The target is a DUF1573 domain-containing protein from Fluviicola, and the sequence used here may represent just one domain of it. The binder, a nanobody, is modelled against a site made mostly of proline-rich loops, with hydrophobic and acidic side chains among them.

Target sequence: MKRILFLGLALSLLSACGSDSPSEVVGYKTTMKIQPVYNAGKVARGEVIQANFVVENTGEYPLVLSDVTPSCSCTISDWSKDPIPPGEKGFVKANVNTEALSAGLVTKGVTILSNTTPARTKVVIQATVIK

Starting nanobody: EVQLLESGGGLVQPGGSLRLSCAASGFTGILLFMSWVRQAPGKGPEWVSGILARSGKPYYADSVKGRFTISRDNSKNTLYLQMNSLRAEDTAVYYCARFDKGPSGPLPVYRGQGTLVTVSS

Predicted complex (target, then binder):
Amino acid sequence: MKRILFLGLALSLLSACGSDSPSEVVGYKTTMKIQPVYNAGKVARGEVIQANFVVENTGEYPLVLSDVTPSCSCTISDWSKDPIPPGEKGFVKANVNTEALSAGLVTKGVTILSNTTPARTKVVIQATVIK
Amino acid sequence: EVQLLESGGGLVQPGGSLRLSCAASGFTGILLFMSWVRQAPGKGPEWVSGILARSGKPYYADSVKGRFTISRDNSKNTLYLQMNSLRAEDTAVYYCARFDKGPSGPLPVYRGQGTLVTVSS
Repeated sequence: MKRILFLGLALSLLSACGSDSPSEVVGYKTTMKIQPVYNAGKVARGEVIQANFVVENTGEYPLVLSDVTPSCSCTISDWSKDPIPPGEKGFVKANVNTEALSAGLVTKGVTILSNTTPARTKVVIQATVIK
Repeated sequence: EVQLLESGGGLVQPGGSLRLSCAASGFTGILLFMSWVRQAPGKGPEWVSGILARSGKPYYADSVKGRFTISRDNSKNTLYLQMNSLRAEDTAVYYCARFDKGPSGPLPVYRGQGTLVTVSS
């Protein structure tokens, strides 16, 4: 009876609690400091607002920006694609085209997805559009 | 199947050196950053060092700066940690971690099984 050889294989399967594959790790989160409002002041209709948000990693793990999503009439021109190590700074740059905007106070949102809690951080660009 | 496989751990005397390796395979995501994270007995995880995928720029925690050197061989898809001037407080399980750009939602971070480093007289 050759059934003793299969007991070794079954024991190998039971040791799967030690995982031989990488797993997604939930505990690698950090904290971010970012100015919540970029105030562009008064801008003439048709000007493009160029906003820069400085992003500081205030935590103990690398800060990674995995996505940056603008509101309408706002475009993301660039943002830190590489991880931002502890204590280091990165950026999010956004443009607001004011051509189609009404005169007066405008507010445009930018949402940053990252390895923070909460994962979504909202910042705004404010301006007063003049004719 | 994705795989992160750490090796090179062992027992070493204070002042000694070790070189850790991490072989990565099967990943289809966009690599952003690779790191070493260690966990000493009875303590929480501590980020040790990382290297940017795009530029190769290395980064170090203050506790290891000047003693440890991270590097990556892109042709072998392997991450290294050269550890010099080892101290008793460097005793820990060392994990290779891979930070990928995911399609949506939280950033996926993968960790291997780890390799034990013991620094002891």

All structures and effects on binding described here are computed, and none has been checked by experiment. Numbering runs sequentially along each chain and follows no antibody scheme. Each mutant is made from, and compared with, the working design, meaning the best one so far.

## Mutant 1

Q: Binder R54 in CDR2 grazes target K81 and D82, while V109 in CDR3 rests on target Y28. What does R54W+V109H do?

A: Predicted binding is about the same, so the starting design stays. W54 only brushes target D82. H109 lies along target V26, G27 and Y28, hydrogen bonding to the backbones of V26 and Y28. These added contacts bring no evident net benefit.

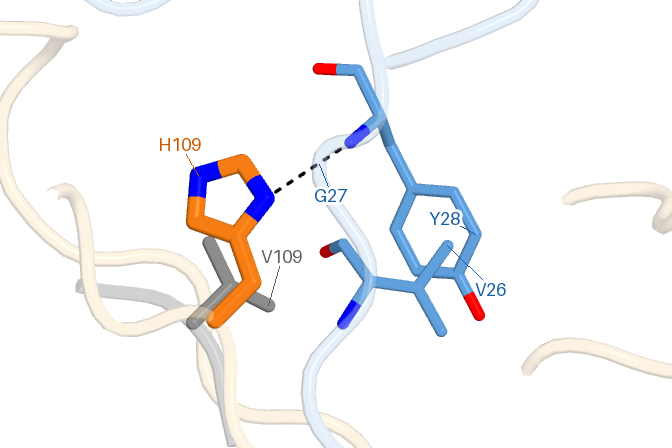
V109H beside target V26, G27 and Y28, with the old side chain in gray, the new one in orange and target residues in blue. In every panel, a dashed line is a polar contact in that particular model; the text counts only contacts that most of the models share.

## Mutant 2

Q: L52 in the binder's CDR2 touches target D82 and P83, and F99 in CDR3 covers target P62. How does L52V+F99A fare?

A: It makes little difference in the model and is set aside. V52 keeps both contacts, A99 has no stable partner, and binder P45 loses its backbone hydrogen bond to target Y61. The contacts do not explain why these losses are tolerated.

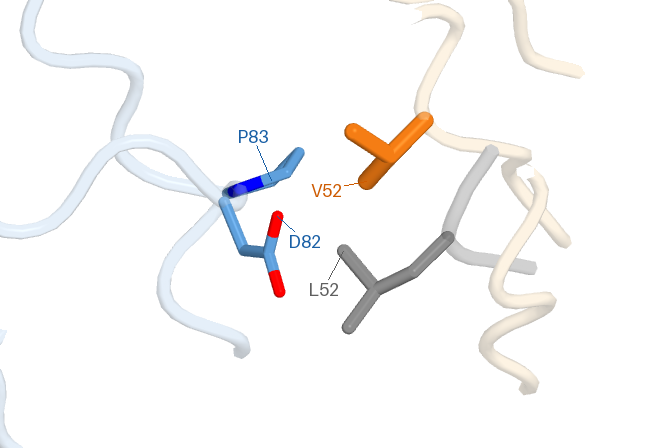
L52V next to target D82 and P83.

## Mutant 3

Q: The binder's framework residue Y59 lies against target P85. What happens with Y59V?

A: The modelled interface is neither better nor worse, and tyrosine stays. Valine still reaches target P85, which suggests that a small hydrophobic side chain can supply this contact in the current pose.

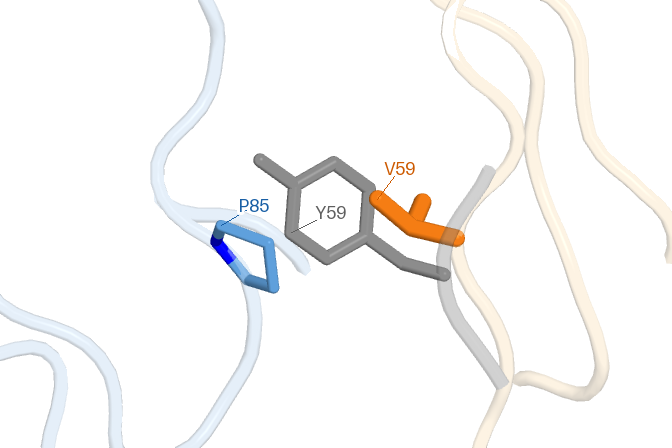
Y59V next to target P85.

## Mutant 4

Q: With binder Y59 on target P85 and binder V109 on target Y28, what follows from Y59I+V109K?

A: No real change in binding is expected, and the pair is not kept. The nanobody shifts, placing I59 against target P62 and P85, and K109 against target V25. The new contacts may roughly compensate for the old.

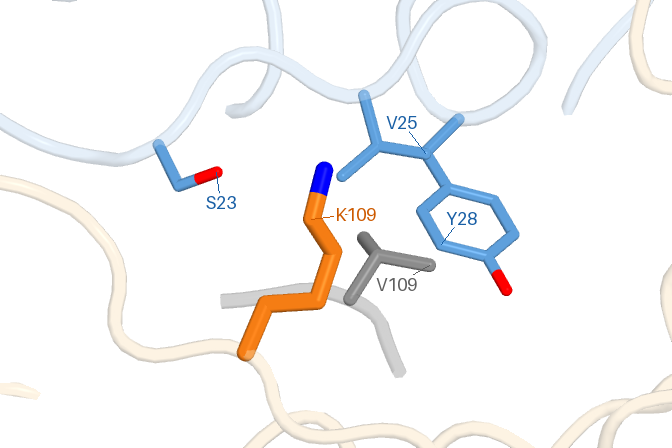
V109K among target S23, V25 and Y28.

## Mutant 5

Q: Binder F33 in CDR1 contacts target P62 and P83, and binder F99 shares P62. What is the effect of F33M+F99Y?

A: The modelled interface improves greatly, and this becomes the working design. M33 retains both prolines, while Y99 spans target P62, V64 and P83. Flexible methionine may fit around the proline rings more easily than a rigid phenyl group, leaving its neighbour room to settle. This mutant alone cannot divide the credit between the substitutions.

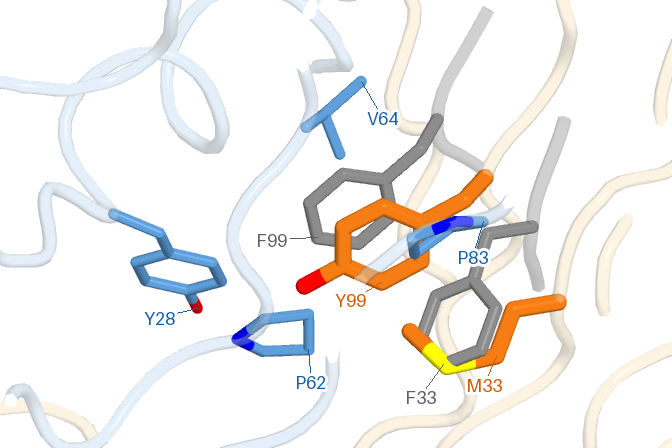
F33M+F99Y with target Y28, P62, V64 and P83.

## Mutant 6

Q: Binder L32 in CDR1 sits on target P83, and Y59 now touches target E88 as well as P85. How does L32F+Y59F compare?

A: It is predicted to weaken binding severely and is dropped. In an altered pose, F32 moves to target V64 and F59 to target D82 and P83. Binder M33 leaves target P62, binder W47 leaves target P86, and binder R54 loses a salt bridge to target D82. Extra bulk at 32, the missing hydroxyl at 59, or both could be responsible.

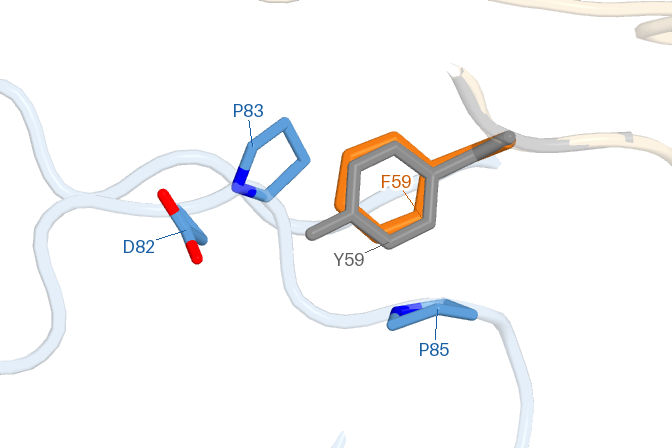
Y59F with target D82, P83 and P85.

## Mutant 7

Q: Binder M33 bridges target P62 and P83. What does M33I change?

A: It probably weakens predicted binding, so methionine remains. I33 touches the same prolines, but binder Y99 loses target V64. Isoleucine branches close to the backbone and may disturb the packing next door.

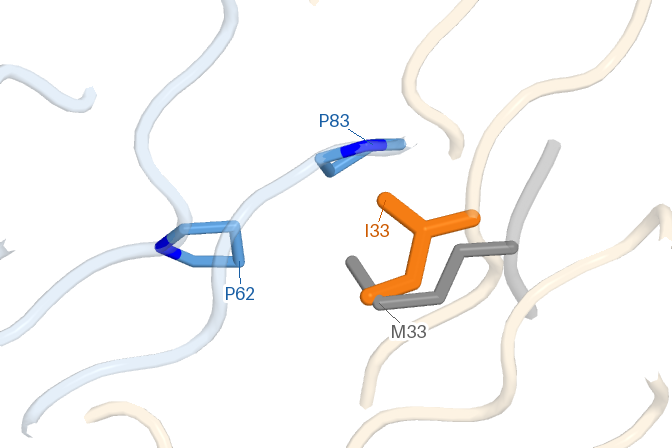
M33I beside target P62 and P83.

## Mutant 8

Q: In the binder's CDR3, L107 leans on target V64, and V109 now just skims target V25. What comes of L107I+V109W?

A: Predicted binding holds level, and neither substitution is carried forward. I107 makes only glancing contact with target S66. W109 forms a backbone hydrogen bond with target V26 and covers target Y28 and P62, while binder Y99 loses P62. Gains and losses may cancel.

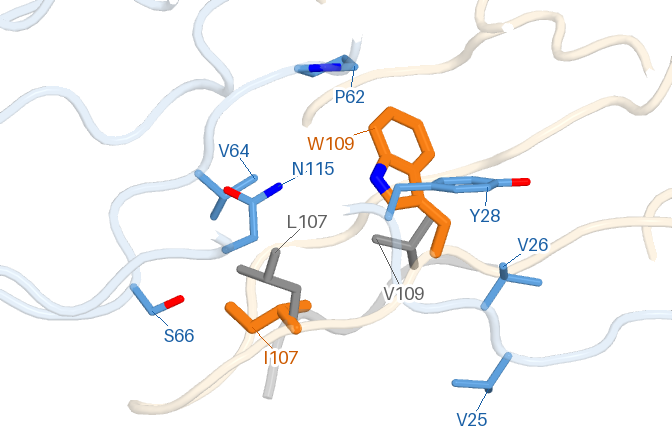
L107I+V109W with target V25, V26, Y28, P62, V64 and S66.

## Mutant 9

Q: Binder Y59 lies across target P85 and E88. How does the interface respond to Y59L?

A: The modelled interface deteriorates, so Y59 stays. Leucine keeps target P85 but misses E88, the nanobody repositions, and binder Y99 comes off target P62. Valine is tolerated here in the starting design, where tyrosine touches only P85, so the ring may matter more once it also reaches E88.

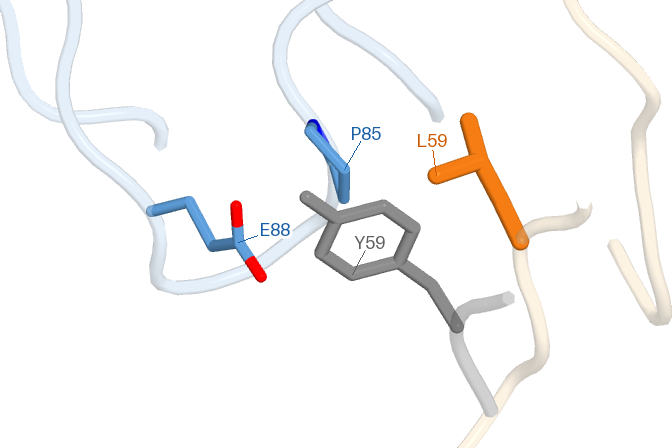
Y59L beside target P85 and E88.

## Mutant 10

Q: Binder M33 meets target P62 and P83, and binder Y59 meets target P85 and E88. What about M33V+Y59I?

A: This pair is expected to hurt a great deal and is discarded. The pose changes, leaving V33 with only target P83 and I59 with only target P85, and binder Y99 loses target V64. Both shorter side chains plausibly lack the reach to span two partners, though their effects cannot be separated.

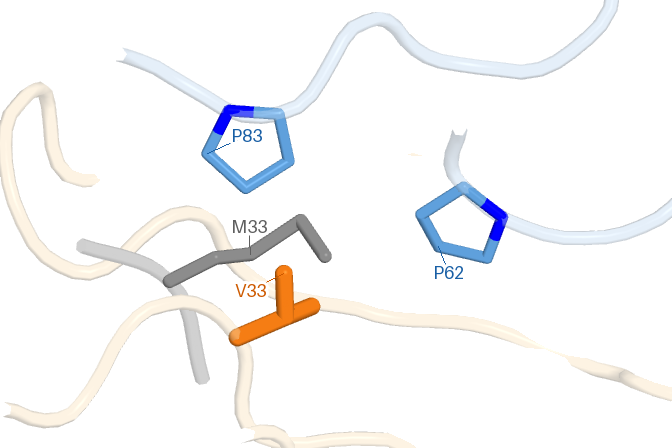
M33V beside target P62 and P83.

## Mutant 11

Q: Binder L107 makes a hydrophobic contact with target V64. What does L107S do?

A: It is predicted to strengthen binding and joins M33 and Y99 in the working design. S107 hydrogen bonds to S66, on a target strand, through both backbone and side chain, and binder L52 regains target D82. A small polar residue seems to suit the space beside this target serine better than leucine does.

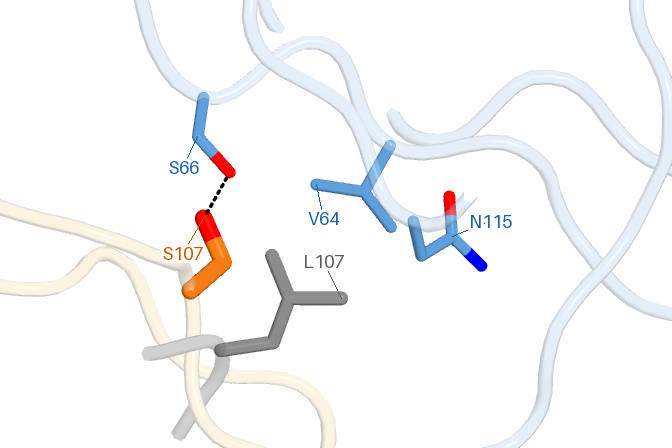
L107S with target V64, S66 and N115.

## Mutant 12

Q: Binder R54 lightly touches target K81 and D82, and G105 in CDR3 scarcely reaches target S66. What is the result of R54N+G105H?

A: The prediction hardly moves, and the working design stands. N54 remains marginal at target D82. H105 settles against target S66 and L113, but binder S107 loses its backbone hydrogen bond to S66, so one interaction may simply replace another.

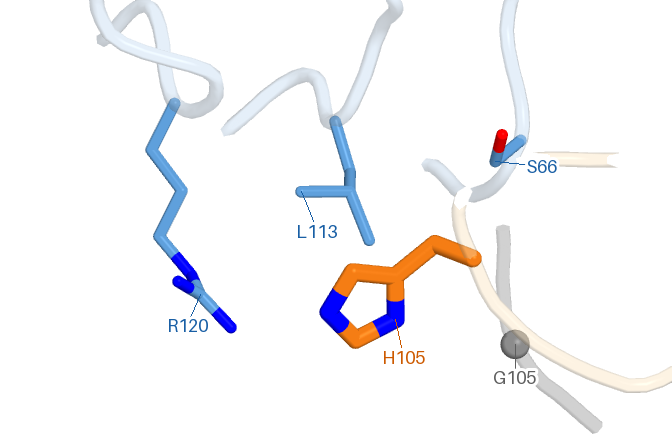
G105H with target S66, L113 and R120.

## Mutant 13

Q: Binder Y99 rests on target P62 and V64. How does Y99F, which removes its hydroxyl, turn out?

A: Binding is expected to stay much the same, and Y99 is retained. F99 makes both contacts, so the hydroxyl appears dispensable. This hints that F33M supplies much of the gain in mutant 5, although the background now includes S107.

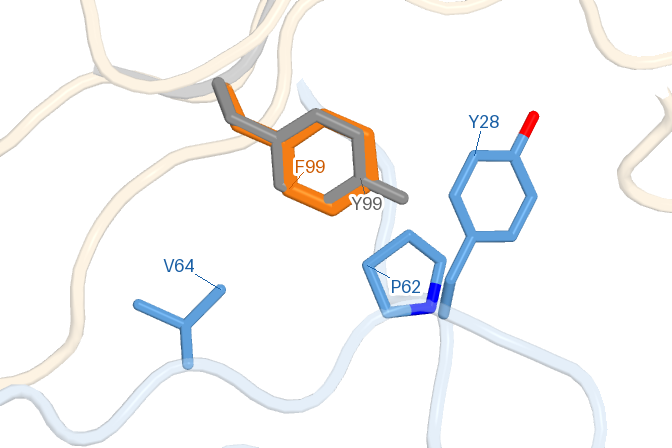
Y99F with target Y28, P62 and V64.

## Mutant 14

Q: Binder L32 is in contact with target P83. What happens with L32W?

A: The modelled interface deteriorates sharply, and leucine stays. No reliable pose emerges, so the new contacts are unknown. Together with the mutant containing L32F, this suggests there is little room for an aromatic ring here.

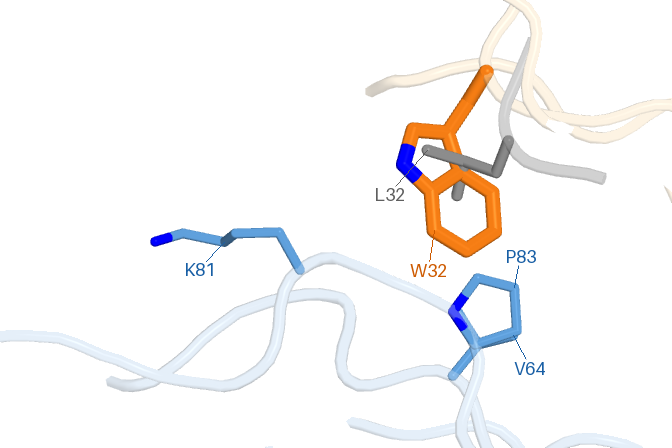
L32W with target V64, K81 and P83.

## Mutant 15

Q: Binder Y99 covers target P62 and V64. Binder V109 now touches target V26 and Y28 and pairs its backbone with V26. How does Y99E+V109W perform?

A: It is expected to hurt and is not adopted. W109 preserves valine's contacts and adds target P62, whereas E99 holds only target V64. Since W109 is tolerated in mutant 8, the likelier cause is glutamate's charge on a hydrophobic patch.

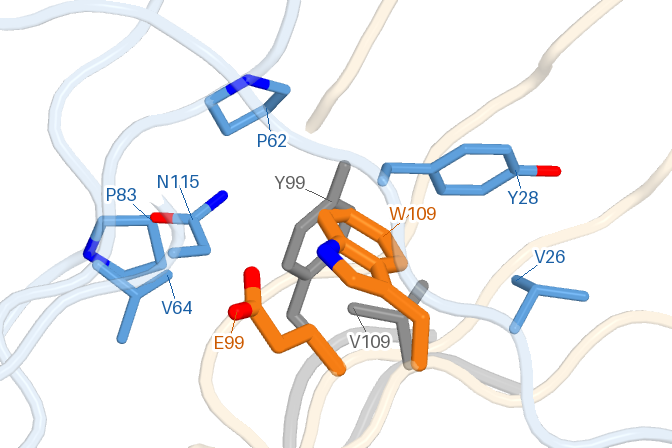
Y99E+V109W with target V26, Y28, P62, V64 and P83.

## Mutant 16

Q: Binder Y99 contacts target P62 and V64, and Y110, also in CDR3, contacts target V25. What does Y99M+Y110R bring?

A: Weaker binding is predicted, so both tyrosines remain. M99 touches target V64 and P83 but not P62, and R110 merely grazes target S23 and E24. Binder P45 also loses its hydrogen bond to target Y61. Removing either ring could account for the decline.

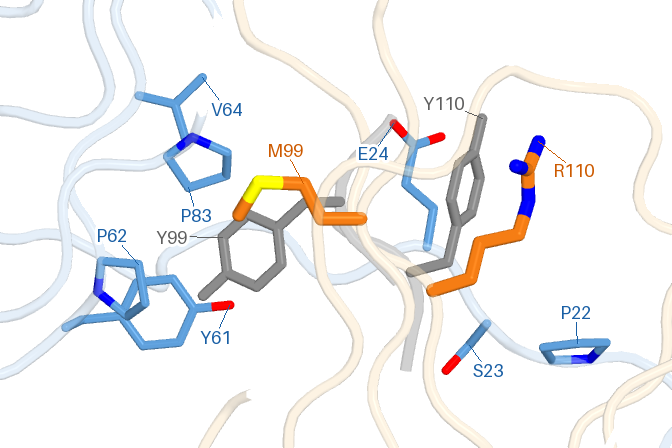
Y99M+Y110R with target S23, E24, Y61, P62, V64 and P83.

## Mutant 17

Q: Binder Y59 lies on target P85 and E88, while binder S107 hydrogen bonds to target S66. What is the effect of Y59R+S107R?

A: The modelled interface deteriorates markedly, and the pair is rejected. R59 keeps both partners and adds a salt bridge to target E88, but R107 loses the hydrogen bonds and hardly meets target S66. A long, charged side chain may fit poorly at 107, though a cost from R59 cannot be excluded.

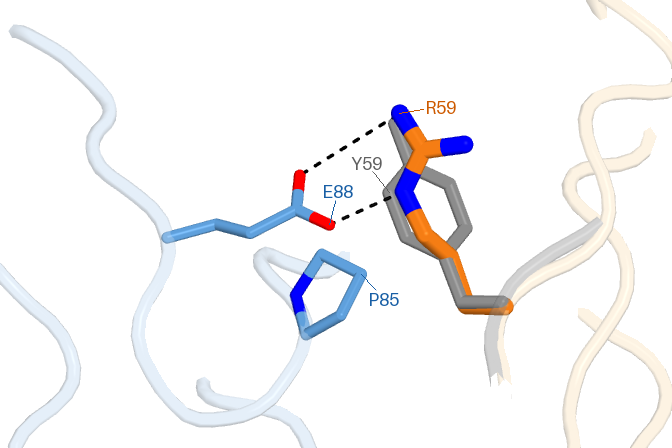
Y59R beside target P85 and E88.

## Mutant 18

Q: P106 in the binder's CDR3 sits at the fringe of target S66 and L113. How does P106R fare?

A: Predicted binding is essentially unchanged, and proline stays. R106 forms a salt bridge with target E24, and binder V2 and L4 meet target P22, while binder S107 loses its hydrogen bonds to target S66. The new contacts may make up for those bonds.

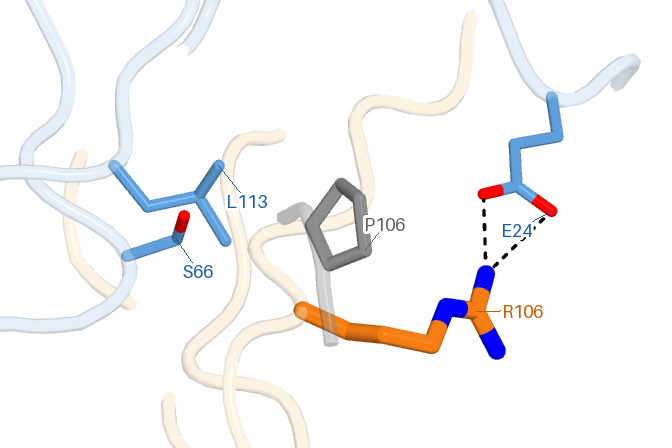
P106R with target E24, S66 and L113.

## What the predictions favor

The best design overall is mutant 11, which carries F33M+F99Y+L107S. Its interface is modelled with confidence and is predicted to be far better than the starting one.

Final nanobody: EVQLLESGGGLVQPGGSLRLSCAASGFTGILLMMSWVRQAPGKGPEWVSGILARSGKPYYADSVKGRFTISRDNSKNTLYLQMNSLRAEDTAVYYCARYDKGPSGPSPVYRGQGTLVTVSS

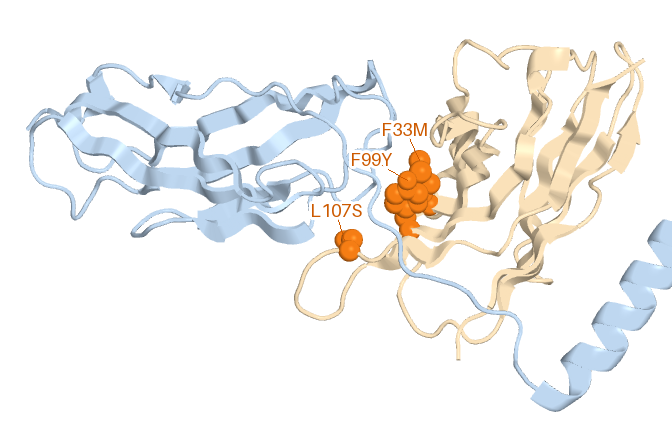
The final complex, with the target in pale blue, the binder in pale orange and the side chains that differ from the start as orange spheres.

The predictions favor a binder that closely covers the target's nonpolar patch of P62, V64 and P83. On the binder, that means leucine at 32, flexible methionine at 33 and, alongside that methionine, tyrosine or phenylalanine at 99. Around the patch, they favor tyrosine at 59 to span target P85 and E88, and a small polar serine at 107 facing target S66.

Binder framework residues V37, P45 and W47, which are never varied, extend the interface over target Y28, Y61, P62 and P86. Binder V109 and R111 pair their backbones with target V26 and E24, and positions 54, 105, 106 and 109 appear fairly tolerant.

The predictions disfavor aromatic bulk at binder position 32 and probably branching near the backbone at 33. Once M33 and Y99 are in place, mutants that replace Y59 or remove the ring at 99 also fare worse, although most carry a second substitution. An added salt bridge or hydrogen bond is not by itself expected to help, particularly when existing contacts are lost along the way.